# Side-chain recognition between a minibinder and a YCII-related domain

Target, a YCII-related domain-containing protein from an uncultured Thermomicrobiales bacterium: MVLLMEARPSSRIGQDKEGVIGMALFAVVLEFSNDTERRGEVRPAHRQYLATLLEEGKLQQSGPFTDDTGALLIYDAADIAEVQEILSNDPYTPAGIIVGATIKEWNVVISRLEDKDKRP

Starting binder, 71 residues: MLSDDEIIDKLVDIILKNYPRAKEIFSSREALKLAVSIYFQALKEAIKAGNEELIRKVLSKFSEFLEKLSQ

The site spanned the target's helical residues from Ile80 to Ala95, the adjoining loops, and a strand running on from Val99. The binder met it with helices 3 and 4 and the loop before helix 3. All structures and binding effects here were computed, and only experiment could confirm them. Each trial mutated the template, the best design up to that point.

## 1. A49K

A49K, in binder helix 3, raised predicted affinity. Neither alanine nor lysine made a steady target contact. Elsewhere, binder Leu34 gained packing against target Val99, while contacts with target Met1 and Leu3 were lost. These changes did not clearly explain the gain. The variant became the template.

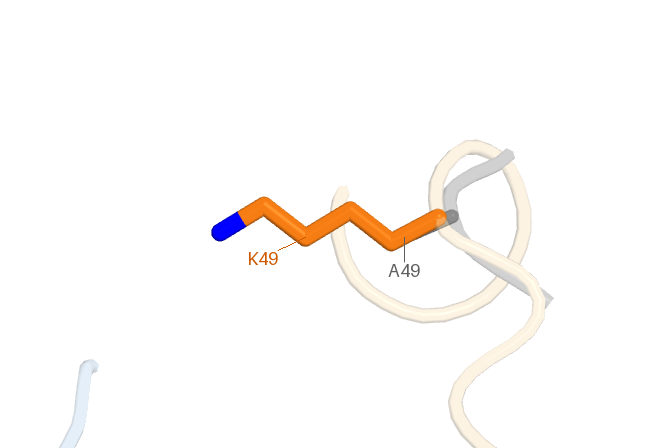
A49K, with no target residue near enough to draw; close-ups show old side chains in gray, new ones in orange and target residues in blue. Only one of the repeated predictions is pictured each time, with dashes for its possible hydrogen bonds; the text counts only contacts that most of the models share.

## 2. K57V

K57V, in helix 4, was far inferior by the score. Lysine had lain against target Asp79 and Ala81, forming a salt bridge with the aspartate. Valine kept only the Ala81 contact. Being short and uncharged, it probably lacked both the reach and the chemistry to engage Asp79.

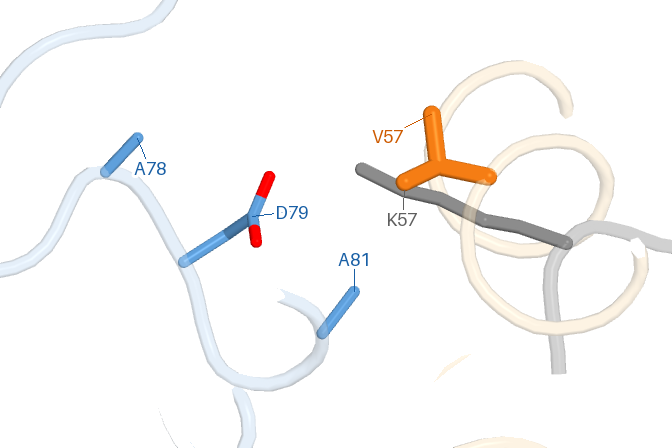
K57V beside target Ala78, Asp79 and Ala81.

## 3. L34V+A35M

The helix 3 pair L34V+A35M was predicted to diminish binding. Valine retained leucine's contacts with target Ile98 and Val99 but not Gly100. Where alanine had grazed target Thr93, methionine packed against Thr93 and Ser88. Binder Lys68 lost its hydrogen bond to target Asn89. Either mutation could have caused the decline.

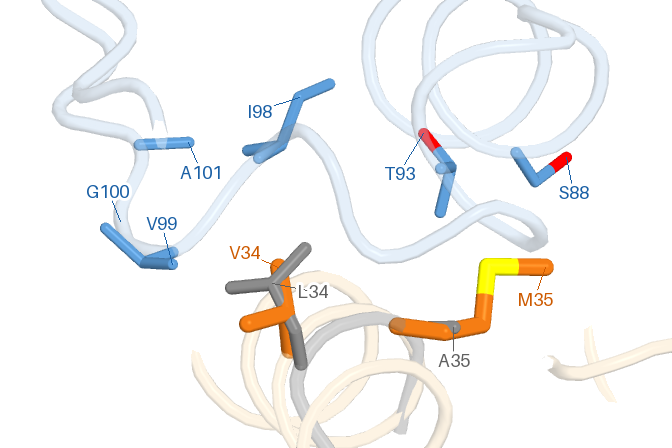
L34V+A35M with target Ser88, Thr93 and Ile98 to Ala101.

## 4. I38Q+E45D+K57Q

Predicted affinity was much lower with I38Q+E45D+K57Q, spanning helices 3 and 4. No reliable pose emerged, so the new contacts were unknown. Binder Ile38 had rested on target Gln84 and Leu87, Glu45 had brushed target Ile80, and Lys57 had paired with target Asp79. Losing a hydrophobic side chain and a charge pair together was a plausible cause.

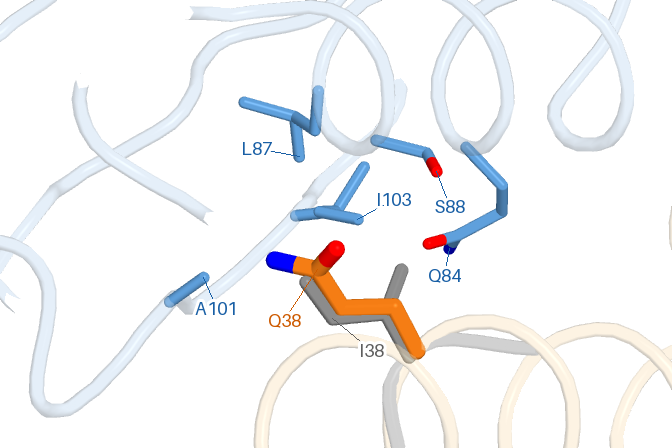
I38Q, laid onto the earlier design's pose, near target Gln84, Leu87 and Ala101.

## 5. L34V+F40V+F65K

L34V+F40V+F65K, also spanning helices 3 and 4, was predicted to boost binding. Val34 again touched target Ile98 and Val99, position 40 had no steady contact before or after, and Lys65 lightly met target Ser88 and Asn89, where phenylalanine had grazed Ser88.

Binder Tyr39 and Lys61 lost packing, but Gln41 gained hydrogen bonds to the backbone of target Ala101 and Ile103. A glutamine amide can both donate and accept hydrogen bonds, which suits an exposed strand edge. This may have explained the gain, although no single mutation could be credited. All three entered the template.

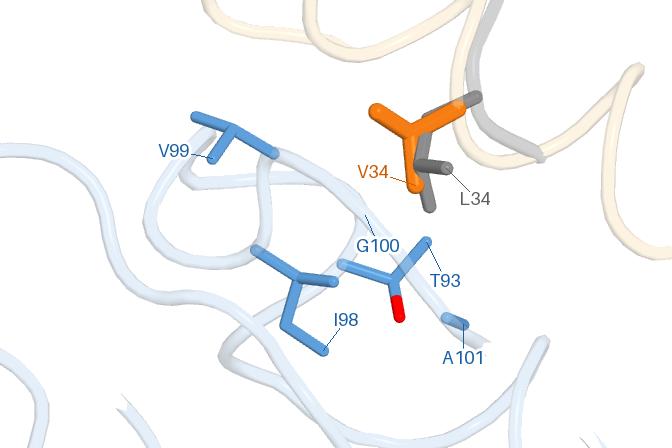
L34V beside target Thr93 and Ile98 to Ala101.

## 6. A35F+K57A

A35F+K57A was inferior by the score. In helix 3, phenylalanine exchanged alanine's slight contact with target Thr93 for packing on Ser88. In helix 4, Ala57 lost the bridge to target Asp79 and only skimmed Ala81 and Gln84. Binder Lys61 gained a bridge to target Glu85, which apparently did not compensate.

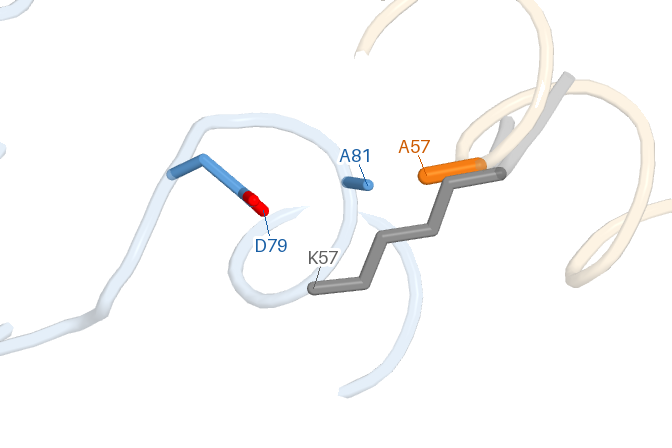
K57A beside target Asp79 and Ala81.

## 7. V34L+Q41V

With V34L+Q41V in helix 3, predicted affinity was lower. The pose shifted: Leu34 met target Met1 and Ile98 instead of Ile98 and Val99, and Val41 lay on target Leu3 and Met5. Valine's side chain could not replace glutamine's hydrogen bonds to the strand. A salt bridge that binder Lys49 had by then formed with target Glu105 also disappeared. The added hydrophobic contacts seemed a poor exchange for these polar ones.

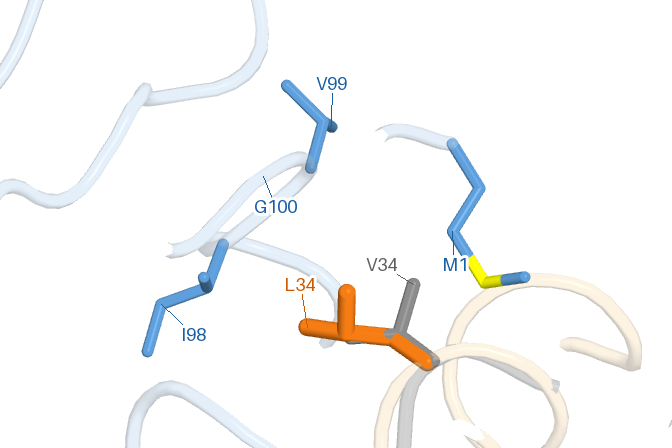
V34L, with the old binder laid onto the new pose, near target Met1, Ile98, Val99 and Gly100.

## 8. S27G+I38L

S27G+I38L was predicted to diminish binding sharply. Ser27, in the binder loop, had hydrogen-bonded to the backbone of target Pro94 and Ala95 and packed on Ala95; glycine merely brushed Pro94. In helix 3, leucine kept only target Leu87 of isoleucine's three partners, losing Gln84 and Ala101. A more flexible loop and a differently branched side chain may both have contributed.

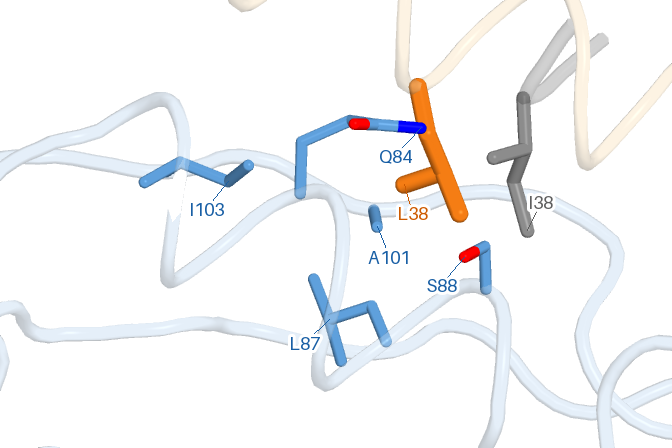
I38L among target Gln84, Leu87, Ser88, Ala101 and Ile103.

## 9. I38V+K57E

I38V+K57E gave much lower predicted affinity. Valine, one carbon smaller, kept target Gln84 and Leu87 but no longer reached Ala101. Glu57 retained only target Ala81, and put a negative charge where lysine had paired with Asp79. Repulsion probably added to the lost salt bridge, and new packing by binder Tyr39 and Lys61 did not offset the damage.

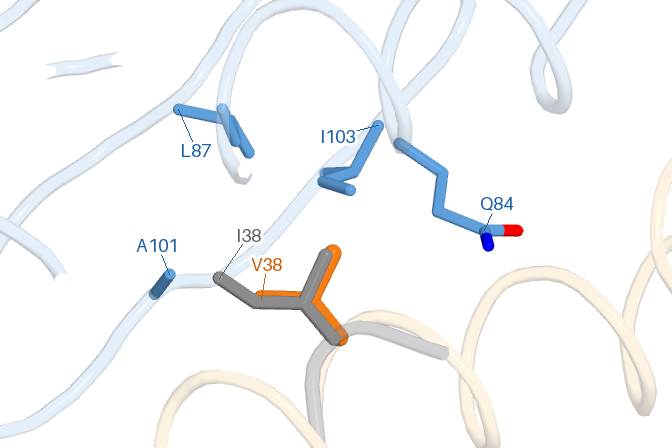
I38V with target Gln84, Leu87, Ala101 and Ile103.

## 10. A31N

A31N, early in helix 3, was markedly inferior by the score. Alanine had sat lightly against target Thr93, Pro94 and Gly96. Asparagine packed on Gly96, while binder Ser27 lost its main-chain hydrogen bond with target Pro94 and its contacts with Ala95. The larger side chain appeared to pry the binder loop away from the target.

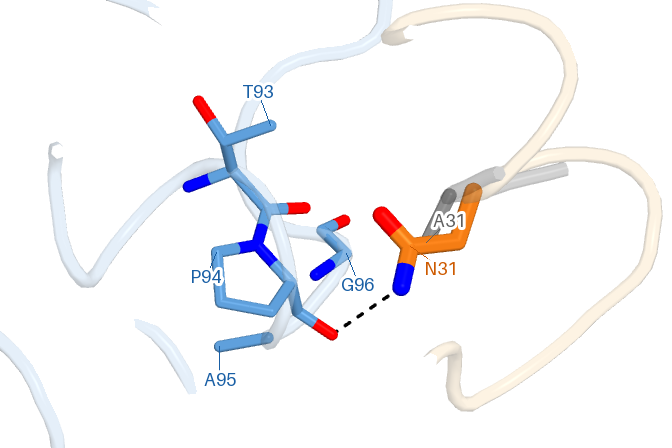
A31N beside target Thr93, Pro94, Ala95 and Gly96.

## 11. K61Y

K61Y, in helix 4, left predicted affinity about the same. Lysine had only grazed target Ala81, Gln84 and Glu85, whereas tyrosine packed on Ala81 and Glu85. Binder Lys57 and Lys65 gained bridges to target Glu82 and Glu85, respectively, but binder Leu54 lost target Ile80. Gains and losses may have balanced, and the template stayed unchanged.

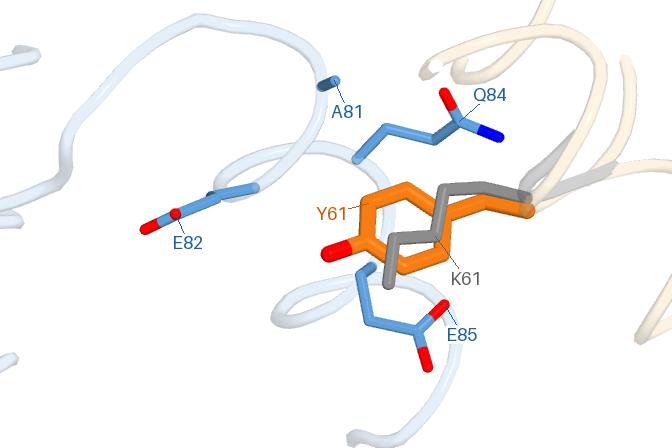
K61Y near target Ala81, Glu82, Gln84 and Glu85.

## 12. V12A+S27V

V12A+S27V was superior by the score. Position 12, in helix 1, had no steady target contact with either residue. In the loop, Val27 kept the main-chain hydrogen bond to target Pro94 and the packing on Ala95, so serine's hydroxyl seemed dispensable. Binder Lys61 gained packing and a salt bridge with target Glu85. Valine may have suited the nonpolar Ala95, but the two mutations were not separated. Both joined the template.

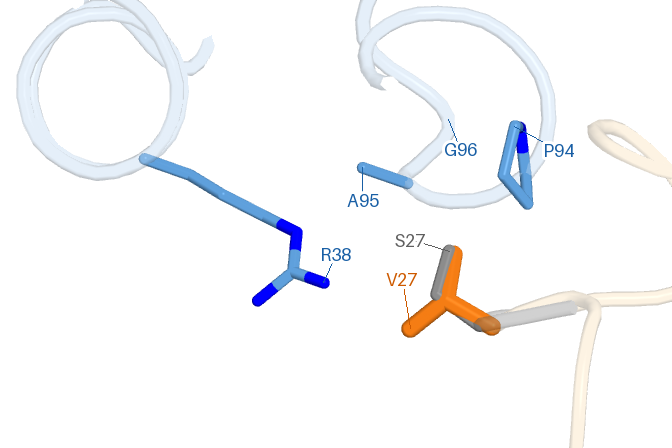
S27V with target Arg38, Pro94, Ala95 and Gly96.

## 13. V34M

Predicted affinity fell with V34M in helix 3. Methionine extended valine's contacts with target Ile98 and Val99 to Gly100 and Ala101. However, binder Ile38 lost Ala101, and binder Val58 lost its backbone hydrogen bond to target Gln84. The longer side chain probably gained its contacts at its neighbours' expense.

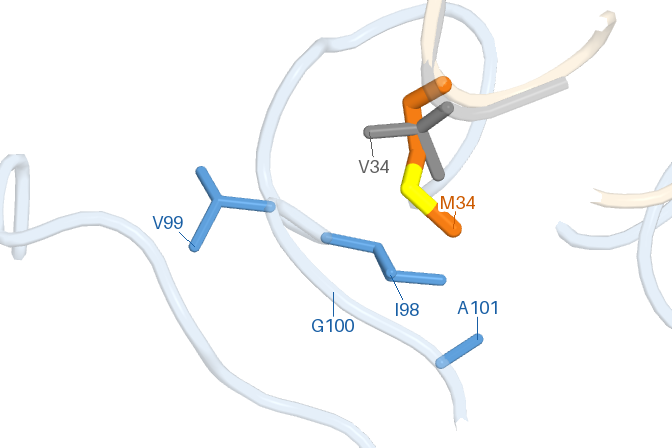
V34M along target Ile98, Val99, Gly100 and Ala101.

## 14. F26W+V27H+I38Y

F26W+V27H+I38Y was roughly level with the template by the score. In the loop, Trp26 packed on target Pro94 as phenylalanine had, and His27 kept valine's contacts while adding packing and a hydrogen bond to target Arg38. In helix 3, Tyr38 retained isoleucine's three partners, reached target Ser88 and hydrogen-bonded to Thr93. Binder Leu54, Val58 and Lys65 each lost an interaction, perhaps cancelling these gains. The variant was not carried forward.

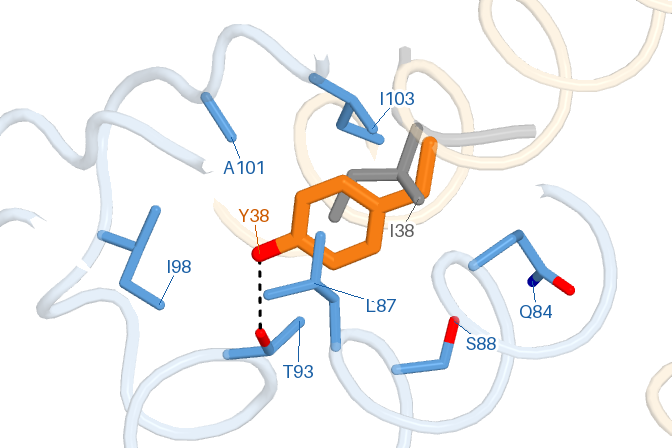
I38Y among target Gln84, Leu87, Ser88, Thr93 and Ala101.

## 15. I38L+V58A+K65R

I38L+V58A+K65R was predicted to diminish binding. Leu38 held target Gln84 and Leu87 but again missed Ala101. In helix 4, Ala58 loosened valine's contact with target Ala81 and lost the backbone hydrogen bond to Gln84, while Arg65 bonded only to target Asn89, where lysine had also engaged Ser88. Binder Gln41 lost its strand hydrogen bonds and Lys49 its bridge to target Glu105, suggesting a looser fit along the strand.

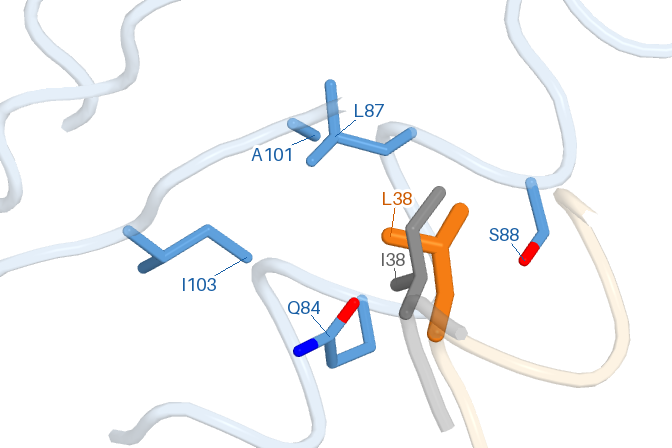
I38L near target Gln84, Leu87, Ser88, Ala101 and Ile103.

## 16. A31V+Q41E+L54F

A31V+Q41E+L54F was far inferior by the score. The complex could not be modelled with confidence, so any explanation was tentative. In helix 3, valine added bulk where alanine had approached target Gly96, and glutamate lacked the donor group with which Gln41 had engaged the target strand. In helix 4, phenylalanine replaced a leucine that had rested on target Asp79 and Ile80.

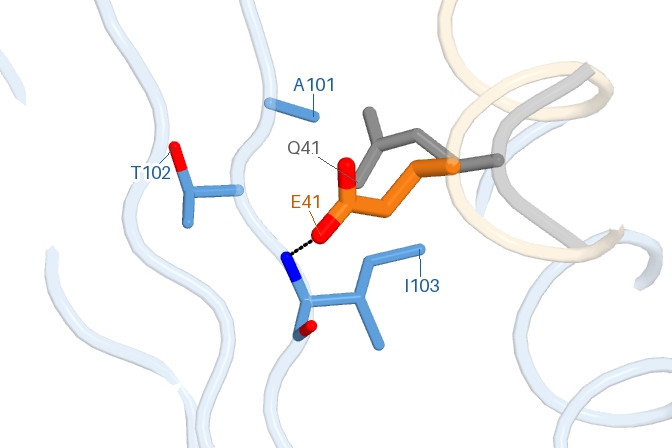
Q41E beside target Ala101, Thr102 and Ile103.

## What the target wants from a binder

The best design came from trial 12 and carried V12A, S27V, L34V, F40V, A49K and F65K. It was far superior to the start by the score, and its interface was predicted with confidence.

Final binder: MLSDDEIIDKLADIILKNYPRAKEIFVSREALKVAVSIYVQALKEAIKKGNEELIRKVLSKFSEKLEKLSQ

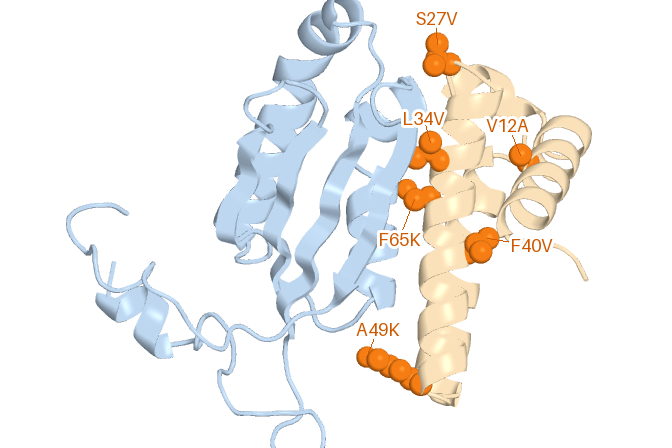
The final complex, with the target pale blue, the binder pale orange and side chains that differ from the start as orange spheres.

The predictions favored a compact hydrophobic centre: binder Val34 on target Ile98 and Val99, and binder Ile38 spanning target Gln84, Leu87 and Ala101. Beside it, they favored the amide of binder Gln41 against the backbone of target Ala101 and Ile103. In the binder loop, an aromatic residue at 26 covered target Pro94, and position 27 combined a main-chain hydrogen bond to Pro94 with packing on Ala95. Nearby position 31 did best as a small alanine.

Around this centre, binder Ala42, Glu45, Leu54 and Val58 covered target Ile80 and Ala81, and lysines met polar partners. The clearest preference was for binder Lys57 opposite target Asp79. Binder Lys49 paired with target Glu105, Lys65 with Ser88 and Asn89, and the more replaceable Lys61 with Glu85.

The predictions argued against removing the charge at 57, enlarging 31, or placing methionine at 34. Designs with glycine at 27, bulk at 35, leucine, valine or glutamine at 38, or a replacement for Gln41 also fared worse, though always alongside other mutations. Larger side chains that added contacts often cost others elsewhere, with no predicted benefit.